# Mutating a minibinder against FlgN

The target is the FlgN protein from Planctomycetota, or possibly one domain of it.

Target sequence: MPEFITELWLEKHAILTDIYELTQHQYTYVENNQIDGVLDILAQKQRLLARLQQVDSRLTRSGDQKGGSAEDTRNIASGLPEVVKACRELLEKIVQVEQECHARLEKRRDAIAAELGQLHEVSRARAAYMGGNAIPGGELDLTL

Starting binder: QSWRELLMGDRSGLSIEEKINVALMAPAPAIRPDKKSYLEIKRMEAGPNEKLRKKYLEMIKAL

In silico complex, binder last:
Amino acid sequence: MPEFITELWLEKHAILTDIYELTQHQYTYVENNQIDGVLDILAQKQRLLARLQQVDSRLTRSGDQKGGSAEDTRNIASGLPEVVKACRELLEKIVQVEQECHARLEKRRDAIAAELGQLHEVSRARAAYMGGNAIPGGELDLTL
Amino acid sequence: QSWRELLMGDRSGLSIEEKINVALMAPAPAIRPDKKSYLEIKRMEAGPNEKLRKKYLEMIKAL
């Protein structure tokens, strides 16, 4: 019987490590308001998330099989409990940083929308002011 | 049309607000663990081999 499950967890750990590194870069781009950098990172993370989903699917199939005492001993000796714990800790860190990125992006979006709304009101007020004669139906100026 | 097509493709025609919306729609990892995997991990941590696991972890941290 191969050490299949430990190898899957090691692959998951490697993918989560790469995701975490990218997530730290994502945070820097968010802090600096560099949205194109954020999107480039997210595109790279999507490829890693697809790989992670494939590994998780295979782990789910392996989890349906009950392990014996000898398999548990081999898994512990190869570091399975540590790798599983490390993956959990990486995921918690990734989620925490991702939540902060999401919150800051929402705040920036709301600020931009508020600024655009303010600009529209100024433009409308300027148009009304420059029209000067808006109430008389605006047709008076055709005489000139 | 979809956030995936916009994220993975050409974004040059998007406004800053549209780009932010694409970023907000992109899936992110979440702590919604497979409960079977979580319970299996807890069982391994509490099992009769806990001393061996702790000794192994101490050795790795010393490196």
């Amino acid at each position: 019987m191969p050490e299949f499950i430990t190898e899957l967890w090691l692959e998951k750990h490697a993918i989560l490590t790469d995701i975490y590194e990218l997530t730290q870069h994502q945070y820097t781009y968010v802090e600096n308001n560099q949205i194109d950098g954020v999107l480039d990172i997210l595109a790279q993370k999507q490829r890693l998330l697809a790989r992670l989903q494939q590994v998780d699917s295979r782990l789910t199939r392996s989890g349906d099989q009950k392990g014996g005492s000898a398999e548990d001993t081999r898994n512990i000796a190869s570091g399975l409990p540590e790798v599983v714990k490390a993956c959990r800790e990486l995921l918690e860190k990734i989620v925490q940083v991702e939540q902060e990125c999401h919150a800051r992006l929402e705040k920036r979006r709301d600020a931009i929308a508020a600024e655009l709304g303010q600009l529209h009101e100024v433009s409308r007020a300027r148009a009304a002011y420059m029209g000067g004669n808006a109430i008389p139906g605006g047709e008076l100026d055709l005489t000139l | 049309q979809s956030w995936r097509e916009l994220l993975m493709g050409d974004r040059s025609g998007l406004s800053i607000e549209e780009k932010i919306n694409v970023a907000l729609m992109a899936p992110a990892p979440a702590i919604r663990p497979d409960k079977k995997s979580y319970l299996e991990i807890k069982r391994m941590e509490a099992g009769p081999n806990e001393k061996l696991r702790k000794k192994y972890l101490e050795m790795i941290k010393a490196l």

All structures and shifts in binding described here are computed, and none has been checked by experiment.

## 1. What does Lys19→Arg do to the binder?

Predicted affinity decreases. Lys19, in the binder's second helix, lies against the target's Ile35, Asp36 and Leu39 and forms a salt bridge with Asp36. Arginine keeps the charge, but the mutant cannot be placed reliably, so side-chain shape may matter too.

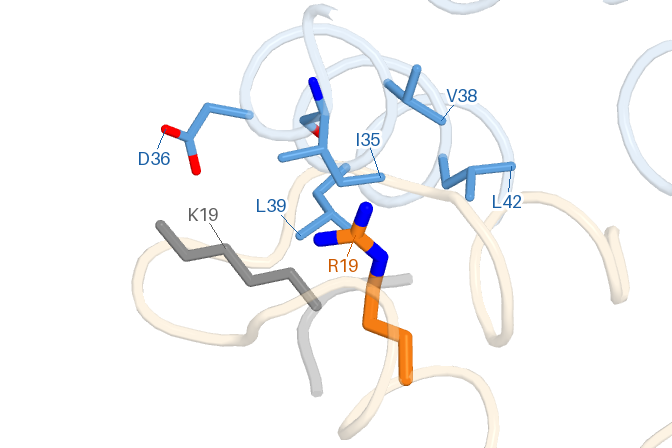
Lys19→Arg overlaid on the earlier pose near Ile35, Asp36 and Leu39, with the old side chain gray, the new one orange and target residues blue. In every panel, a dashed line is a polar contact in that particular model; the description keeps to bonds found in a majority of the models.

## 2. How does Arg53→Glu fare?

The mutant is more likely to bind, by the model, and becomes the best design so far. Arg53, in the third helix, only grazes the target's Pro81, and glutamate makes no lasting contact. The binder's Ile41 gains packing on the target's Leu80 and Pro81, so the benefit may be indirect.

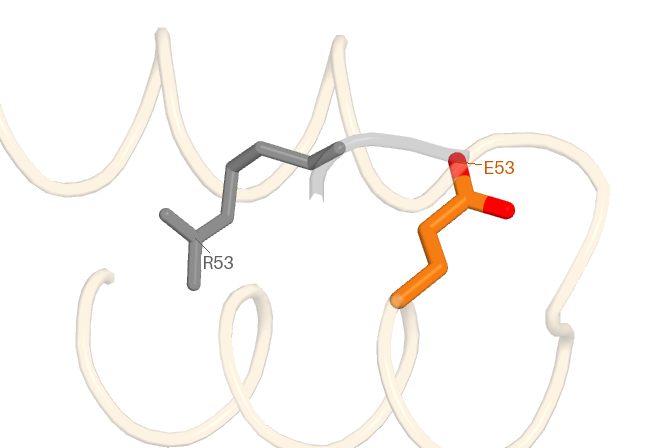
Arg53→Glu, with the old binder overlaid on the new pose and no target residue close enough to draw.

## 3. What follows from Lys19→Glu?

Predicted affinity falls sharply, and Lys19 stays. No dependable pose emerges, but glutamate would put a negative charge beside the target's Asp36, probably turning a salt bridge into repulsion.

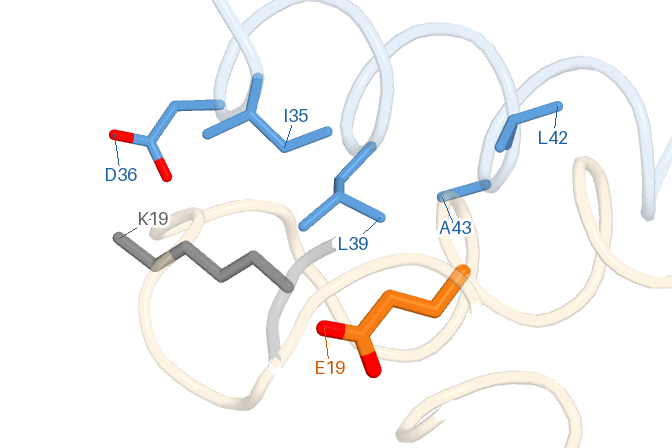
Lys19→Glu overlaid on the earlier pose near the target's Ile35, Asp36 and Leu39.

## 4. What is the effect of Ile31→Arg?

Predicted affinity hardly moves, and the mutation is not kept. Ile31, in the second helix, rests on the target's Leu91 and Val95, whereas arginine only brushes Val95. A new contact between the binder's Leu7 and the target's Gln46 may offset the lost packing.

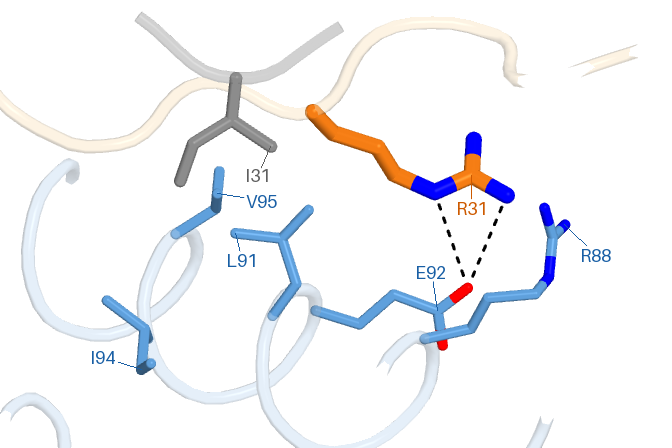
Ile31→Arg beside the target's Leu91, Glu92 and Val95.

## 5. What happens with Glu45→Ser?

By the model, this mutant is less likely to bind, so it is set aside. Glu45, late in the second helix, leans on the target's Pro81. Serine scarcely reaches it, suggesting that length is useful here.

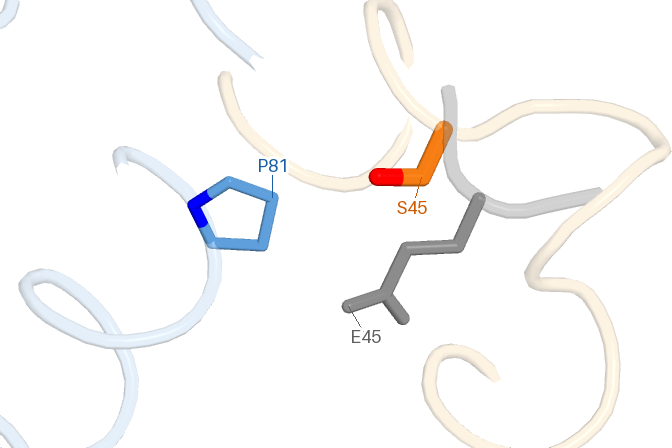
Glu45→Ser next to the target's Pro81.

## 6. How does Ile41→Leu compare?

Computed affinity is about the same, and Ile41 remains. This second-helix residue covers the target's Leu80, Pro81 and Val84. Leucine keeps the latter two, while the binder's Pro29 loses the target's Glu98. A similarly sized hydrophobic side chain apparently serves as well.

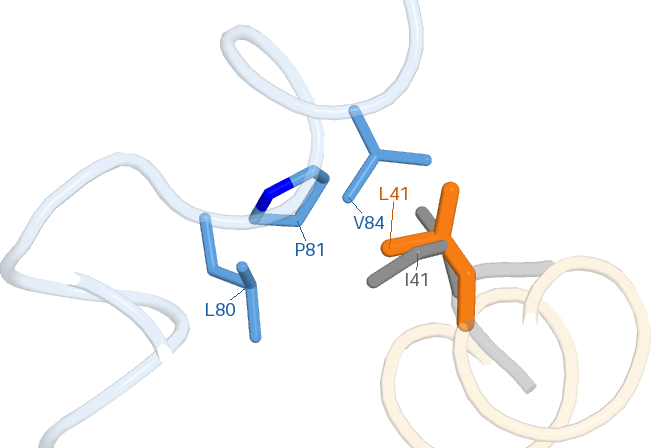
Ile41→Leu against the target's Leu80, Pro81 and Val84.

## 7. What comes of Arg4→His?

The model finds no real difference in binding, so Arg4 stays. It sits in the first helix, just skimming the target's Gln46, and histidine has no persistent partner. The binder's Ile31 picks up the target's Glu92, but position 4 itself seems to contribute little.

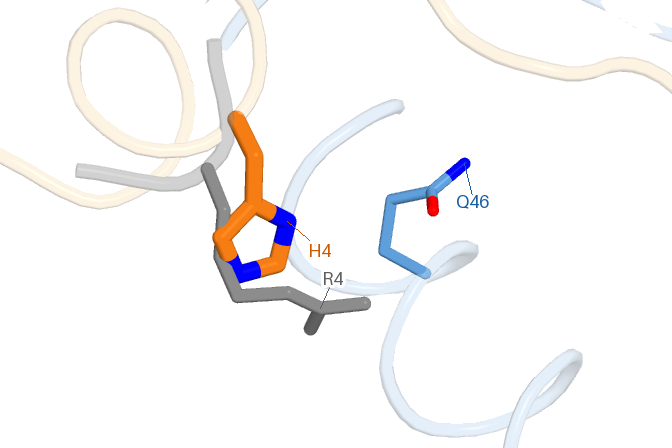
Arg4→His near the target's Gln46.

## 8. What does Leu24→Ile change?

Predicted affinity holds level, and the mutation is not adopted. Both side chains pack from the second helix against the target's His102, Leu105, Glu106 and Arg109. The mutant adds a backbone hydrogen bond to His102, without evident benefit.

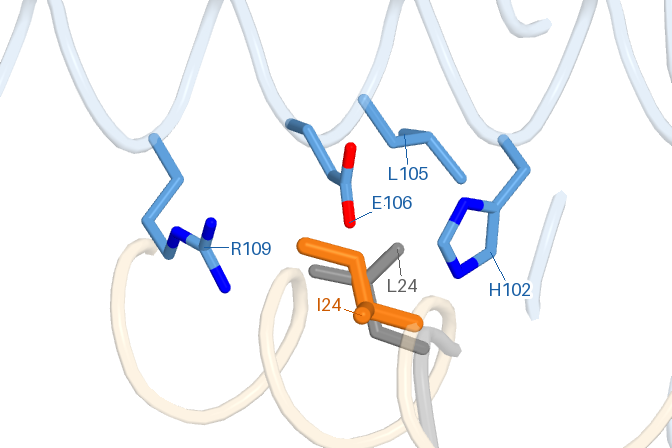
Leu24→Ile among the target's His102, Leu105, Glu106 and Arg109.

## 9. How does the binder respond to Pro27→Ile?

Predicted affinity increases greatly, making this the best design so far. Pro27, in the second helix, offers a backbone hydrogen bond to the target's Gln46. Isoleucine instead packs against the target's Leu42, Glu98 and His102, and the binder shifts position.

The binder's Leu7, Ala26 and Ala30 gain contacts with the target's Gln46, Leu42 and Glu98, respectively, while Lys19, Pro29 and Ser37 each lose one. Added hydrophobic packing probably helps, as may removing a proline, which tends to disrupt helices.

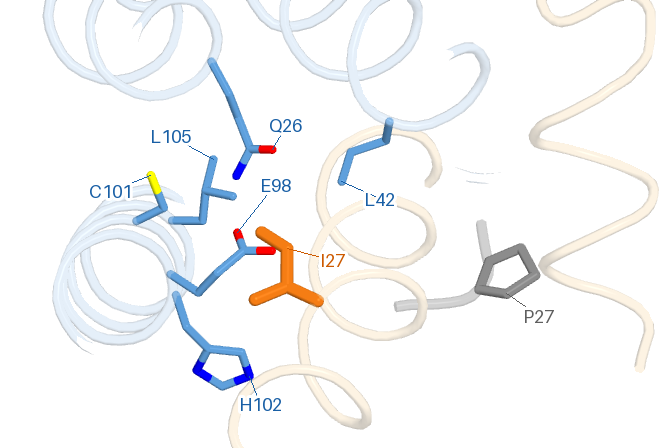
Pro27→Ile near the target's Leu42, Glu98 and His102, with the old binder overlaid on the new pose.

## 10. Where does Asp34→Ser lead?

The mutant is about as likely to bind, by the model, and is not carried forward. Asp34, in the second helix, has no stable contact, while serine touches the target's Leu91. The binder's Ser37 gains a hydrogen bond to the target's Asp56, but Ala30 and Ile31 lose packing around the target's Glu98 and Gln99. These changes may cancel.

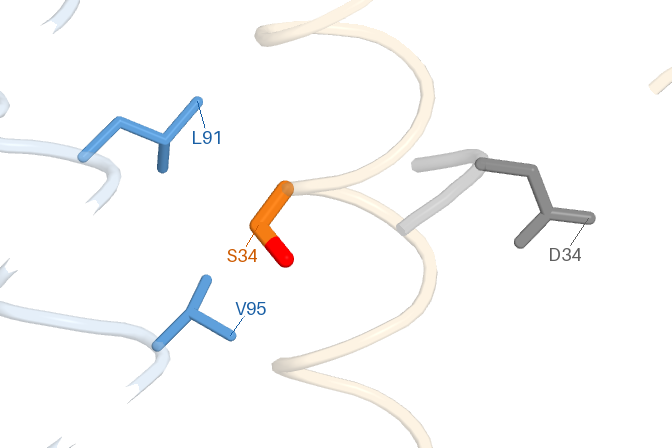
Asp34→Ser near the target's Leu91 and Val95, with the old binder overlaid on the new pose.

## 11. What is the result of Ile41→Gly?

Predicted affinity drops, so isoleucine is retained. In the shifted pose, Ile41 nestles among the target's Trp9, Lys12, Cys87, Arg88 and Leu91. Glycine only just meets Val84, and the binder's Lys35 and Lys36 also lose contacts. Unlike leucine earlier, glycine offers no hydrophobic bulk, and it may loosen the helix.

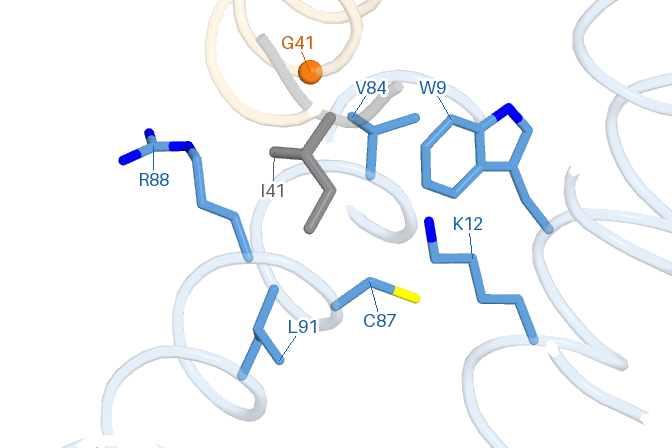
Ile41→Gly among the target's Trp9, Lys12, Cys87, Arg88 and Leu91.

## 12. How does Leu7→Gln turn out?

By the model, the mutant is far less likely to bind, and it is discarded. From the first helix, Leu7 packs on the target's Leu39, Leu42, Ala43 and Gln46. Glutamine keeps only a glancing touch on Ala43, and the binder's Met8, Ala30 and Ile31 lose contacts too. A polar amide seems poorly suited to this mostly hydrophobic patch.

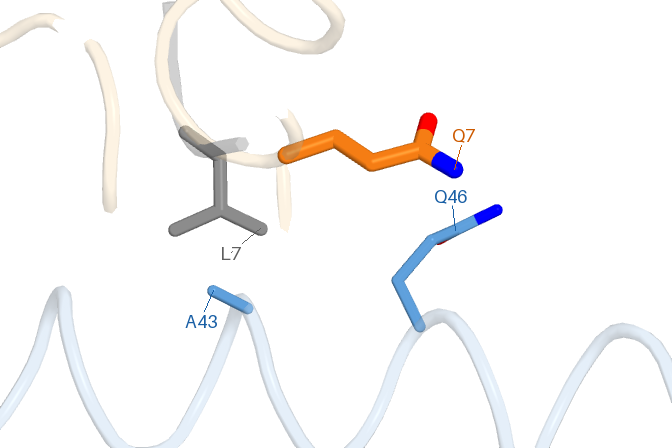
Leu7→Gln near the target's Ala43 and Gln46, with the old binder overlaid on the new pose.

## 13. What does Ser37→His bring?

Predicted affinity decreases, and Ser37 stays. This second-helix serine touches the target's Leu52 and makes a backbone hydrogen bond with Lys12. Histidine keeps Leu52 but hydrogen-bonds to Asp56 instead. The binder's Lys35 loses the target's Leu91, and Glu40 loses the target's Asp56 and Leu59, so the ring may be crowding the interface.

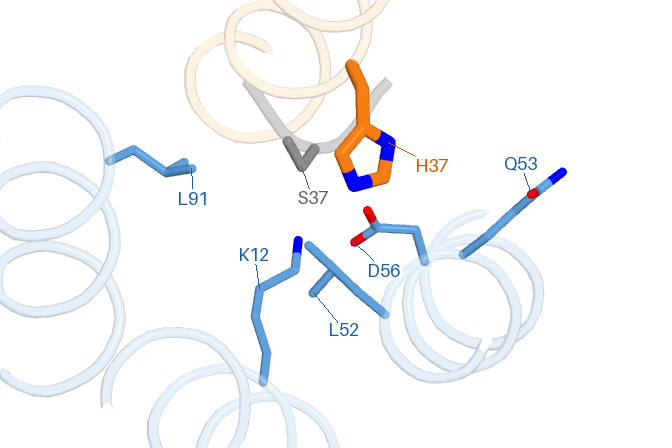
Ser37→His beside the target's Lys12, Leu52 and Asp56.

## 14. What about Pro33→Ile?

The model rates this mutant more likely to bind, and it becomes the best design so far. Pro33, in the second helix, has no consistent contact, whereas isoleucine reaches the target's Leu49 and Gln53. The binder's Lys19, Ala30 and Asp34 gain packing on the target's Asp36, Leu49 and Leu91, respectively, though some contacts with Glu98 and His102 disappear. New hydrophobic contact and a more regular helix could both contribute.

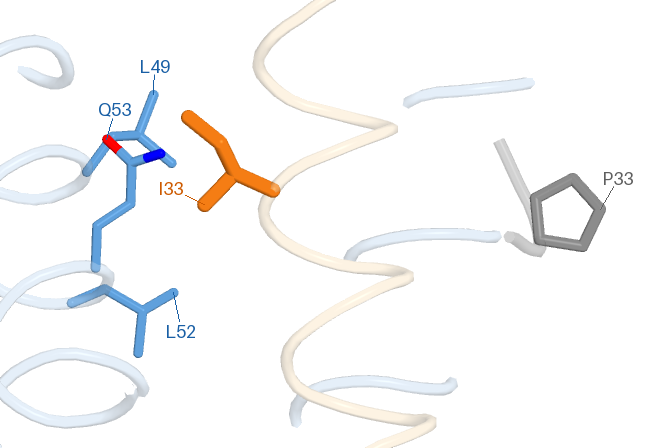
Pro33→Ile near the target's Leu49, Leu52 and Gln53, with the old binder overlaid on the new pose.

## 15. What difference does Glu45→Phe make?

Computed affinity decreases steeply, so Glu45 is kept. It now lies against the target's Arg88 and forms a salt bridge with it. Phenylalanine holds no contact, and the binder's Met44 loses the target's Val84. Together with the serine mutant in the earlier pose, this suggests that the position needs both reach and polarity.

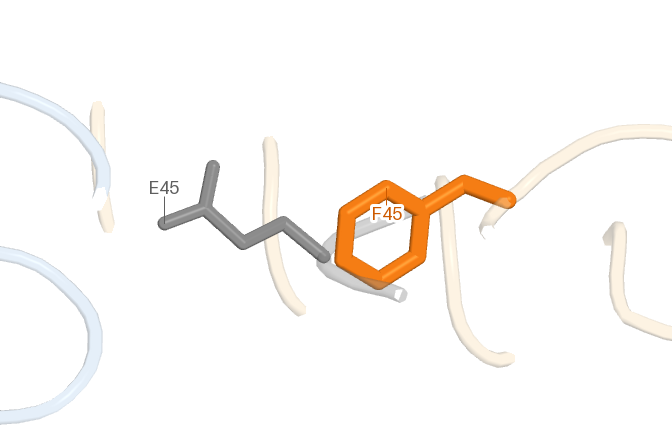
Glu45→Phe, with the old binder overlaid on the new pose and no target residue close enough to draw.

## 16. How does Lys19→Asn perform?

The mutant is much less likely to bind, by the model, and is not kept. Lysine's packing on the target's Ile35, Asp36 and Leu39 vanishes along with its salt bridge, and the binder adopts a different pose. Since arginine and glutamate also lower predicted affinity, the site seems to want lysine's particular combination of a slender chain and a positive tip.

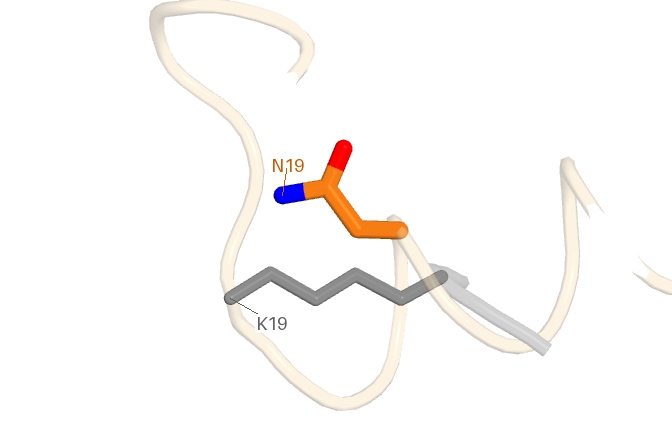
Lys19→Asn, with the old binder overlaid on the new pose and no target residue close enough to draw.

## Which design is best overall?

The best carries Arg53→Glu, Pro27→Ile and Pro33→Ile. Its predicted affinity is far higher than the starting binder's, and its interface is modelled with confidence.

Final binder: QSWRELLMGDRSGLSIEEKINVALMAIAPAIRIDKKSYLEIKRMEAGPNEKLEKKYLEMIKAL

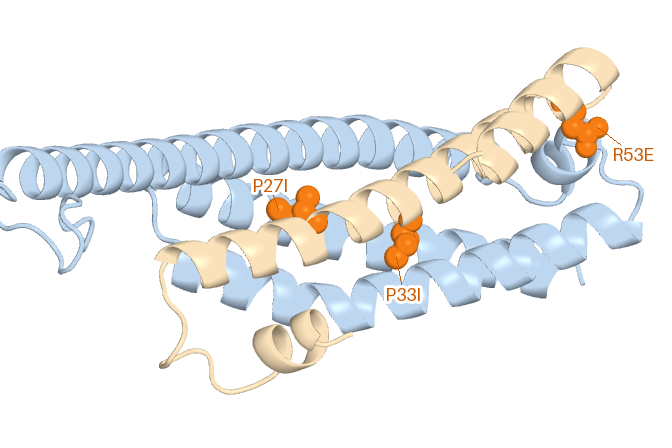
The final complex, with the target pale blue, the binder pale orange and the side chains that differ from the start as orange spheres.

## What does FlgN want from a binder?

The predictions favor hydrophobic side chains along the interface: Leu7 against the target's Leu39, Leu42 and Ala43, Ile27 against Leu42 and His102, Ile33 against Leu49, and Ile41 against Trp9 and Cys87. Binder position 24 accepts leucine or isoleucine, as does position 41 in the earlier pose.

They also favor two charge pairs, the binder's Lys19 with the target's Asp36 and the binder's Glu45 with the target's Arg88. Small serine suits position 37, and glutamate is preferred to arginine at 53, probably for indirect reasons. Positions 4, 31 and 34 tolerate the one mutation tried at each.

By the model, the things to avoid are proline at 27 or 33, polar glutamine at 7, glycine at 41, bulky histidine at 37, serine or phenylalanine at 45, and replacing Lys19, even with arginine.